The target was a phage tail protein from Pseudomonas.

Target sequence: MSVTNSLSTNAQKAQFIGTIGEHPFETTTAQVEQTDNSIAFTTTHRDDGDGSEELYIRFSKAITPDEVRQLTGSRTDQVWVQLKRSENPRAYPYVEGSLTLNKISDHPFAVIGSVYAVTQDPELKLDVKFEVTV

Starting binder sequence: QRLEALERYENVSPEEARRIAAYFGYDIEPSPDAPGRYDLYFVGPDGPYYTREFPSLAAALRFIRQ

Modelled complex:
Amino acid sequence: MSVTNSLSTNAQKAQFIGTIGEHPFETTTAQVEQTDNSIAFTTTHRDDGDGSEELYIRFSKAITPDEVRQLTGSRTDQVWVQLKRSENPRAYPYVEGSLTLNKISDHPFAVIGSVYAVTQDPELKLDVKFEVTV
Amino acid sequence: QRLEALERYENVSPEEARRIAAYFGYDIEPSPDAPGRYDLYFVGPDGPYYTREFPSLAAALRFIRQ
Repeated sequence: MSVTNSLSTNAQKAQFIGTIGEHPFETTTAQVEQTDNSIAFTTTHRDDGDGSEELYIRFSKAITPDEVRQLTGSRTDQVWVQLKRSENPRAYPYVEGSLTLNKISDHPFAVIGSVYAVTQDPELKLDVKFEVTV
Repeated sequence: QRLEALERYENVSPEEARRIAAYFGYDIEPSPDAPGRYDLYFVGPDGPYYTREFPSLAAALRFIRQ
């Protein structure tokens, strides 16, 4: 059997730019995890003195570019987005909003997309554009 | 990061995975609506808190051991 069930690596180039709530979210690094049917990014923005915010974005490789995918907080959707803040052990799924991929390619690996979404309890709005290459 | 470390958990049973996770303060459960995926919970004094999903038990255990 293969020694790995998934491929995890650091992005060669990553850019995530936007906001969470009223605060900037901007990162230039990401972990990229691939399986046969999915891609996931993990990226973390560190604030001065206040901790960090980790954004996790997973989507199916079967997603059609430029089609808007709804986020509902259900694992049965083709997409899943969550936020984890360093002061709270709980991760918060984005349960309303959308994810769009404008580019998804394999050779070379490149993904361009955006997320516009909201968590619940607390309600934190995410508005982020991203580009990742490996 | 060694090949041997990566291979350590490829054939782990769910029961053994849960025992290992518990030793490190975590609980692992199959995702309720995402077949084949697993959810990791941090076990704190007020109860477990969902923290992350993984595509396999092996991936979850590698994360815990880091």

All structures and binding effects described here were computed rather than measured, and they may be mistaken.

## Design 1: E53→D

The mutation E53→D shortened an acidic side chain in the binder's third strand. The starting binder, which served as the parent sequence, had no reliable placement on the target, so E53 had no known partners. The design ranked lower and was set aside. Its placement was also uncertain, leaving no contacts to explain why keeping the charge was not enough.

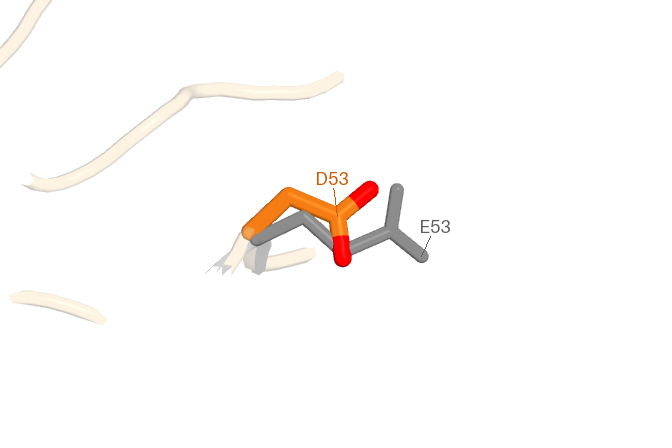
E53→D, with the old binder overlaid on the new pose and no target residue near enough to draw; close-ups show old side chains in gray, new ones in orange and target residues in blue. In every panel, a dashed line is a polar contact in that particular model; the description keeps to bonds found in a majority of the models.

## Design 2: E53→Q

At the same position, still without known partners, E53→Q kept the side chain's length but removed its charge. This design was predicted to bind worse than the parent sequence and had no dependable pose. Taken together, the two substitutions suggested that both the reach and the charge of glutamate mattered.

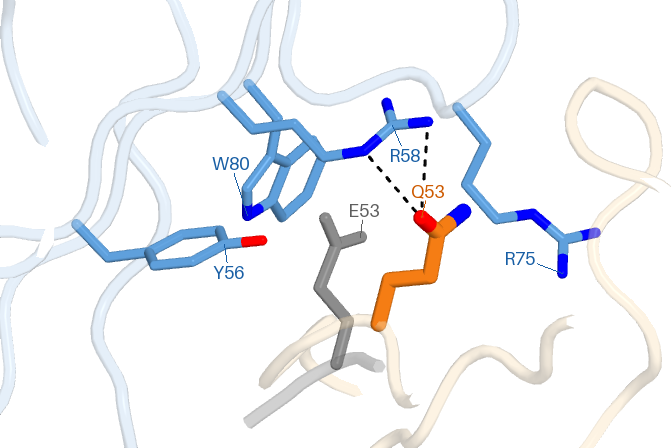
E53→Q, with target residues Y56, R58, R75 and W80.

## Design 3: A34→Y

A34→Y put a large aromatic side chain into a binder loop, replacing an alanine whose contacts could not be assigned. The design ranked lower. Its position on the target remained unresolved, so no structural cause could be identified.

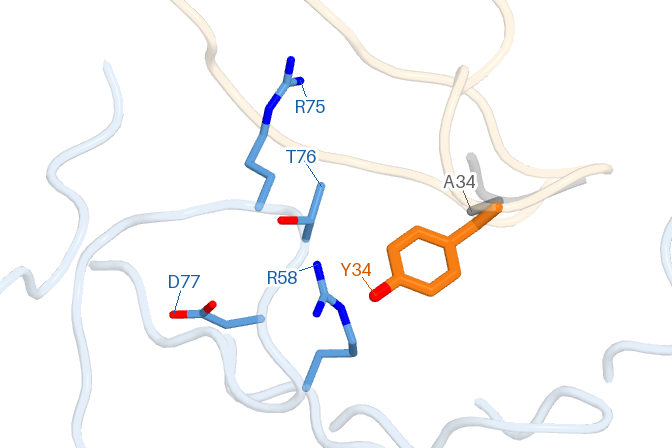
A34→Y, with the old binder overlaid on the new pose and target residues R58, R75, T76 and D77.

## Design 4: R52→Q

R52→Q exchanged a long, positive side chain in the third strand for a shorter, neutral one. The arginine had no established contacts. Predicted binding was worse, and the mutation was dropped. The lost charge or reach may have mattered, but there was no trustworthy pose to confirm either.

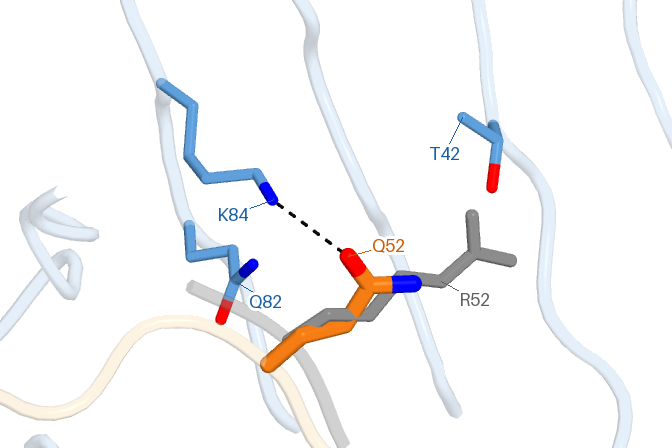
R52→Q, with target residues T42, Q82 and K84.

## Design 5: D39→T

In the binder's second strand, D39→T replaced an aspartate of unknown contacts with a neutral, branched residue. The design ranked below the parent sequence and again lacked a reliable pose. Threonine generally suits strands, but any such benefit apparently failed to make up for losing the aspartate.

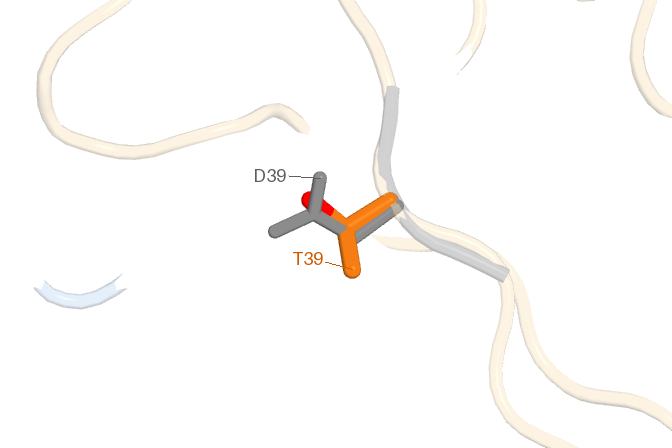
D39→T, with the old binder overlaid on the new pose and no target residue near enough to draw.

## Design 6: L3→M

L3→M swapped one hydrophobic residue for another in the first helix, where the leucine had no assignable partners. The ranking was essentially unchanged, and the parent sequence was retained. M3 made no consistent contact with the target, which probably explained why this conservative change counted for so little.

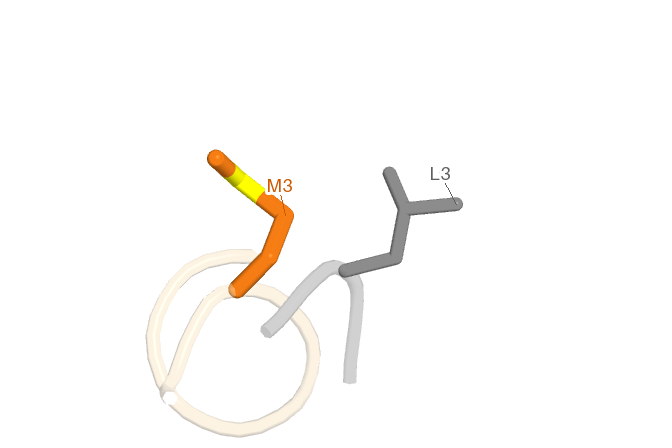
L3→M, with the old binder overlaid on the new pose and no target residue near enough to draw.

## Design 7: A34→L

A34→L placed a branched hydrocarbon side chain at loop position 34, where the alanine's contacts were still unknown. The design was predicted to bind far better and became the parent sequence.

The binder now had a credible pose, with L34 resting against target R75. Although arginine ends in a charged group, its hydrocarbon stem offers a surface for nonpolar packing. Leucine may have fitted that surface where alanine was too small and tyrosine too bulky or differently shaped.

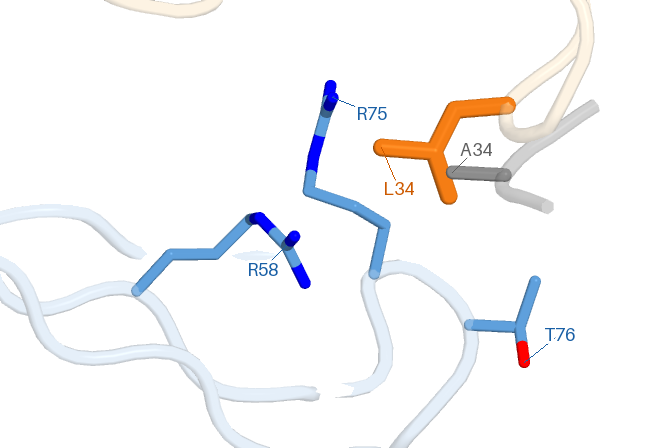
A34→L, with target residues R58, R75 and T76.

## Design 8: D33→A

D33→A trimmed the neighboring loop residue, an aspartate that had packed against target T76. The design ranked lower and was not kept. A33 only grazed target R75 and T76. The likely cost was reduced packing, perhaps along with the loss of a negative charge near the arginine.

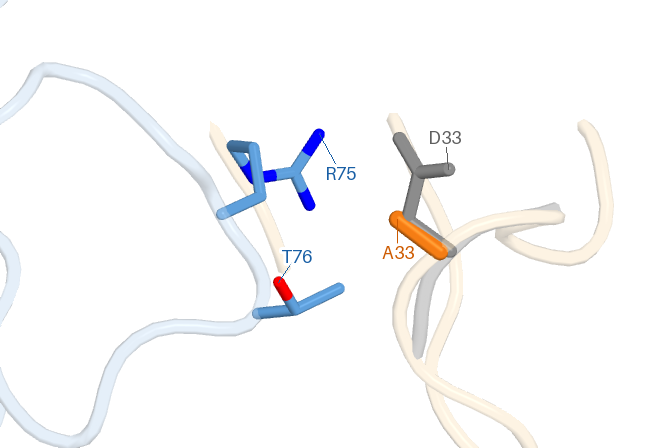
D33→A, with target residues R75 and T76.

## Design 9: A59→K

A59→K introduced a long, positive side chain into the third helix, where the alanine had made no lasting target contact. This design ranked far lower, and its placement became uncertain. No lost contact at position 59 accounted for the drop. Lysine might have crowded the interface or disturbed the binder's own fold.

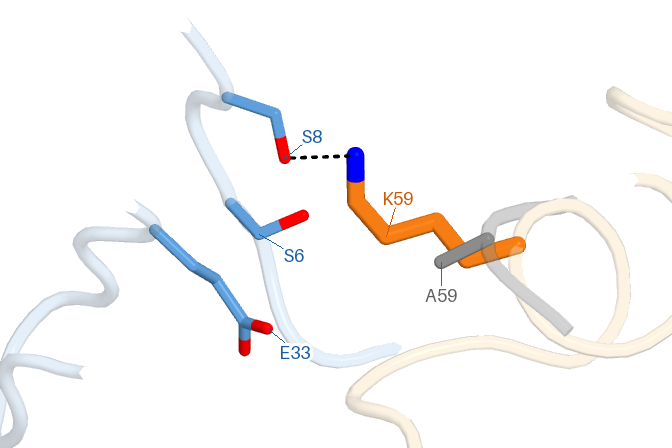
A59→K, with target residues S6, S8 and E33.

## Design 10: V12→I, R37→Y and T51→V

This design combined V12→I and R37→Y, both in loops, with T51→V in the third strand. V12 had no persistent target contact, and R37 sat close to the like charge of target R58. T51 packed against target K84, formed a hydrogen bond from its backbone to target Q82, and made another to the backbone of target P89. The combination ranked higher, and all three mutations entered the parent sequence.

I12 still had no regular partner, while Y37 hydrogen-bonded to target S38. V51 preserved the Q82 bond and K84 packing but gave up the bond to P89. Elsewhere, binder S31 gained a hydrogen bond to target R75, binder D33 packed against that arginine, and binder L34 gained packing against target R58. Relieving the repulsion between arginines plausibly let the loop settle closer, although no single mutation could be credited.

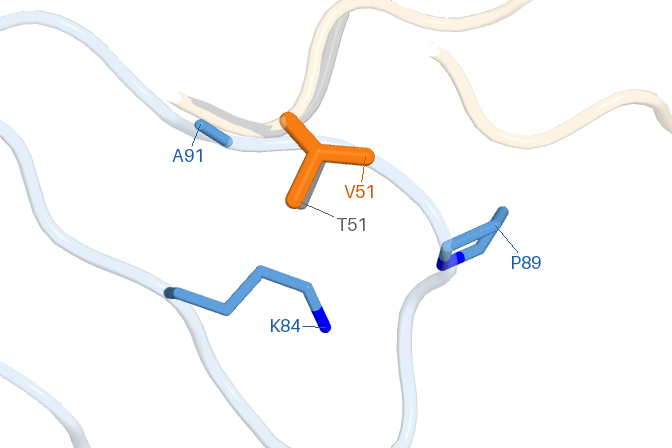
T51→V, with target residues K84, P89 and A91.

## Design 11: F63→W

F63→W enlarged an aromatic residue in the third helix that had only brushed target E54. Predicted binding was far better, and the mutation was carried forward.

W63 both packed against E54 and hydrogen-bonded to it. Tryptophan has a broader ring system than phenylalanine, along with an NH group that can donate a hydrogen bond to a carboxylate. That pairing of surface and polarity probably explained the gain.

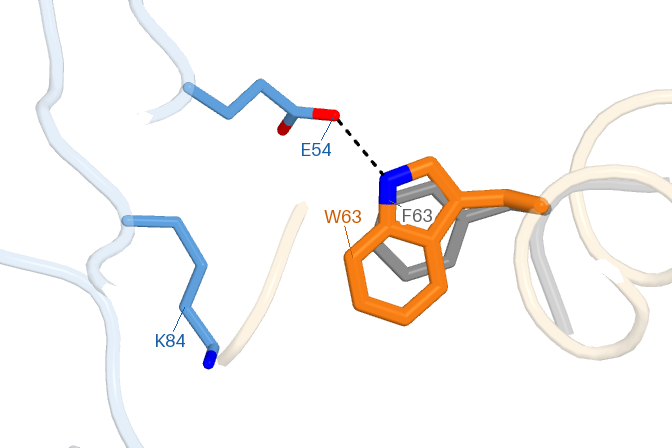
F63→W, with target residues E54 and K84.

## Design 12: D33→E

D33→E added one carbon to the loop aspartate that packed against target R75. The design ranked about level with the parent sequence, which stayed in place.

The new glutamate formed a salt bridge with R75. However, binder L34 lost its packing against target R58, and binder P35 lost its backbone hydrogen bond to target T4. The gain and losses may have canceled, a reason to inspect the whole loop when judging a new contact.

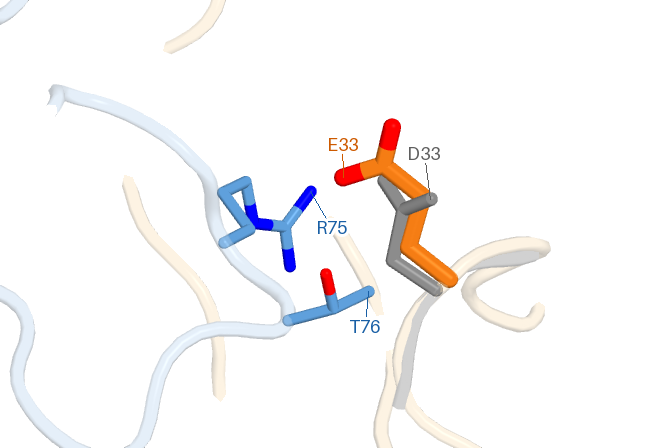
D33→E, with target residues R75 and T76.

## Design 13: D33→A, Y37→L and E53→Q

D33→A and Y37→L altered the loop, while E53→Q altered the third strand. D33 had packed against target R75, and Y37 had packed against target T35 and hydrogen-bonded to target S38. E53 had formed salt bridges with target R58 and R75, hydrogen-bonded to target Y56, and packed against Y56 and R58. The design was predicted to bind far worse.

No reliable pose remained. The mutations removed two negative charges near the target's arginines, as well as the tyrosine hydroxyl. D33→A and E53→Q had each ranked lower alone in earlier parent sequences, so both probably contributed, while the effect of Y37→L could not be separated.

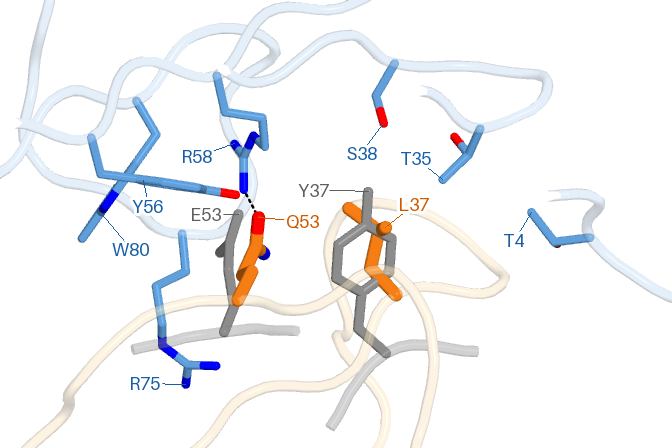
E53→Q and Y37→L, with target residues T4, T35, S38, Y56, R58, R75 and W80.

## Design 14: G44→L

G44→L added a hydrophobic side chain at a loop glycine that had no sustained target contact. The ranking hardly moved, and the mutation was not adopted. L44 did pack against target P89. That contact may have been too peripheral to help, or was offset by losing glycine's backbone freedom.

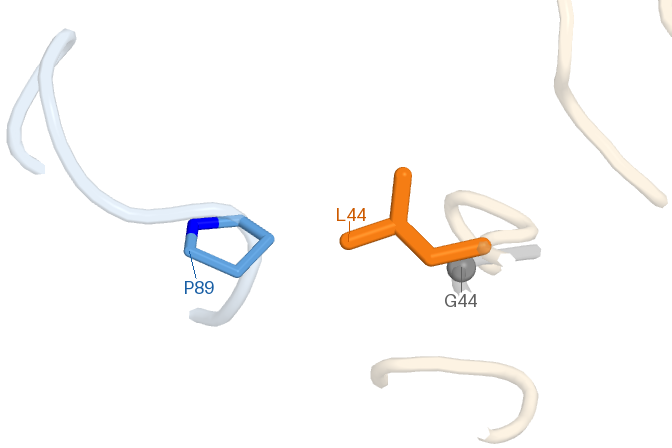
G44→L, with target residue P89.

## Design 15: L34→S, Y49→D and P55→M

This design joined the loop mutations L34→S and P55→M with Y49→D in the third strand. On the target, L34 had packed against R58 and R75, Y49 against P89 and R90, and P55 against S6 and E33. The design ranked far below the parent sequence.

S34 barely reached the two arginines, and D49 retained only the R90 contact. Binder D33 also lost its packing on target R75, and binder G36 its backbone hydrogen bond to target T4. There were gains: M55 added target Q34 and T35 to the proline's contacts, binder Y50 hydrogen-bonded to target R75, binder R52 formed a salt bridge with target E33, and binder W63 packed against target K84. These apparently could not compensate. The loss of leucine was a plausible cause, given design 7, but the three effects were not isolated.

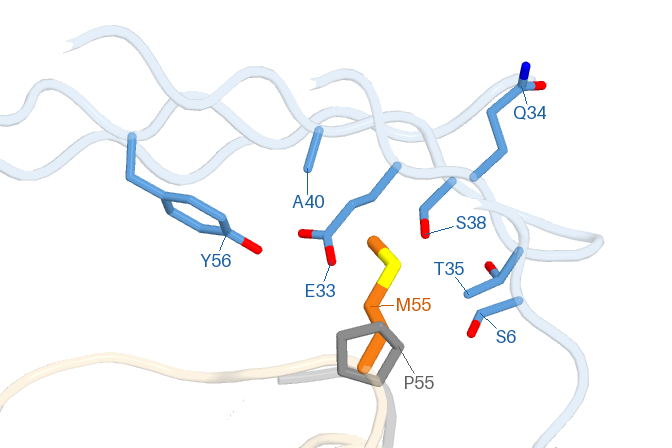
P55→M, with target residues S6, E33, Q34, T35, S38, A40 and Y56.

## Design 16: F42→L, V51→I and P55→D

F42→L changed the second strand, V51→I the third, and P55→D the following loop. F42 had packed against target P89, and P55 against target S6 and E33. V51 had packed against target K84 and made a backbone hydrogen bond to target Q82.

Predicted binding was far worse, and the binder could no longer be placed with confidence. Aspartate may have been repelled by target E33, and losing proline may have loosened the loop. The two hydrophobic substitutions could also have disrupted the fit, so the cause remained open.

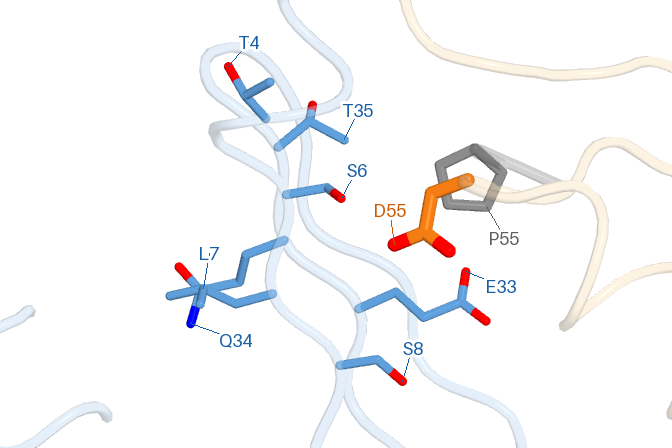
P55→D, with target residues T4, S6, L7, S8, E33, Q34 and T35.

## The resulting binder

Design 11 was the best overall, carrying V12→I, A34→L, R37→Y, T51→V and F63→W. It ranked far higher than the starting binder and had a confidently predicted interface.

Final binder sequence: QRLEALERYENISPEEARRIAAYFGYDIEPSPDLPGYYDLYFVGPDGPYYVREFPSLAAALRWIRQ

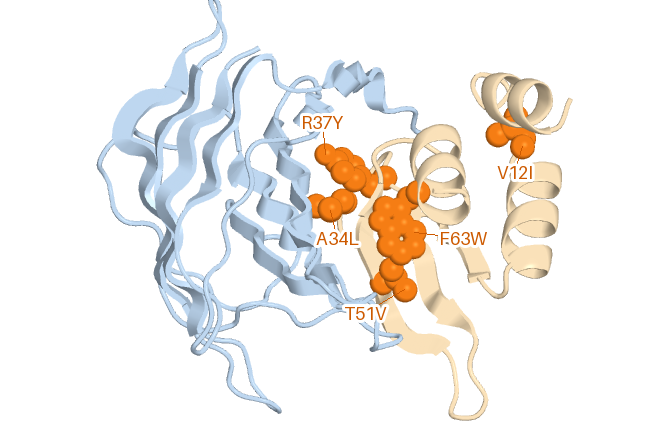
The final complex, with the target in pale blue, the binder in pale orange and side chains that differ from the start as orange spheres.

## What the predictions favored

Around target R58 and R75, the predictions favored nonpolar packing combined with negative charge. The binder's L34 lay against both arginines, E53 formed salt bridges with both, and D39 paired with R75. Position 33 did about equally well with aspartate or glutamate. In the same loop, binder S31 hydrogen-bonded to target R75, Y37 to target S38, and the backbones of P35 and G36 to target T4.

Target E54 was best served by tryptophan at binder position 63, alongside a salt bridge from binder R52, which also contacted target T42 and Y56. The binder's third strand added backbone hydrogen bonds from Y50 to target A91 and from V51 to target Q82. Aromatic F42 and Y49 covered target P89, and P55 rested against target S6 and E33, though these residues were only changed in combinations.

The predictions argued against shortening or neutralizing binder E53, and against glutamine at 52, threonine at 39, alanine at 33, tyrosine at 34 or lysine at 59. More tentatively, they disfavored a positive charge near target R58 or a negative one near target E33. The largest predicted gains came from leucine at 34 and tryptophan at 63, each of which appeared to match the shape and chemistry of its target partners.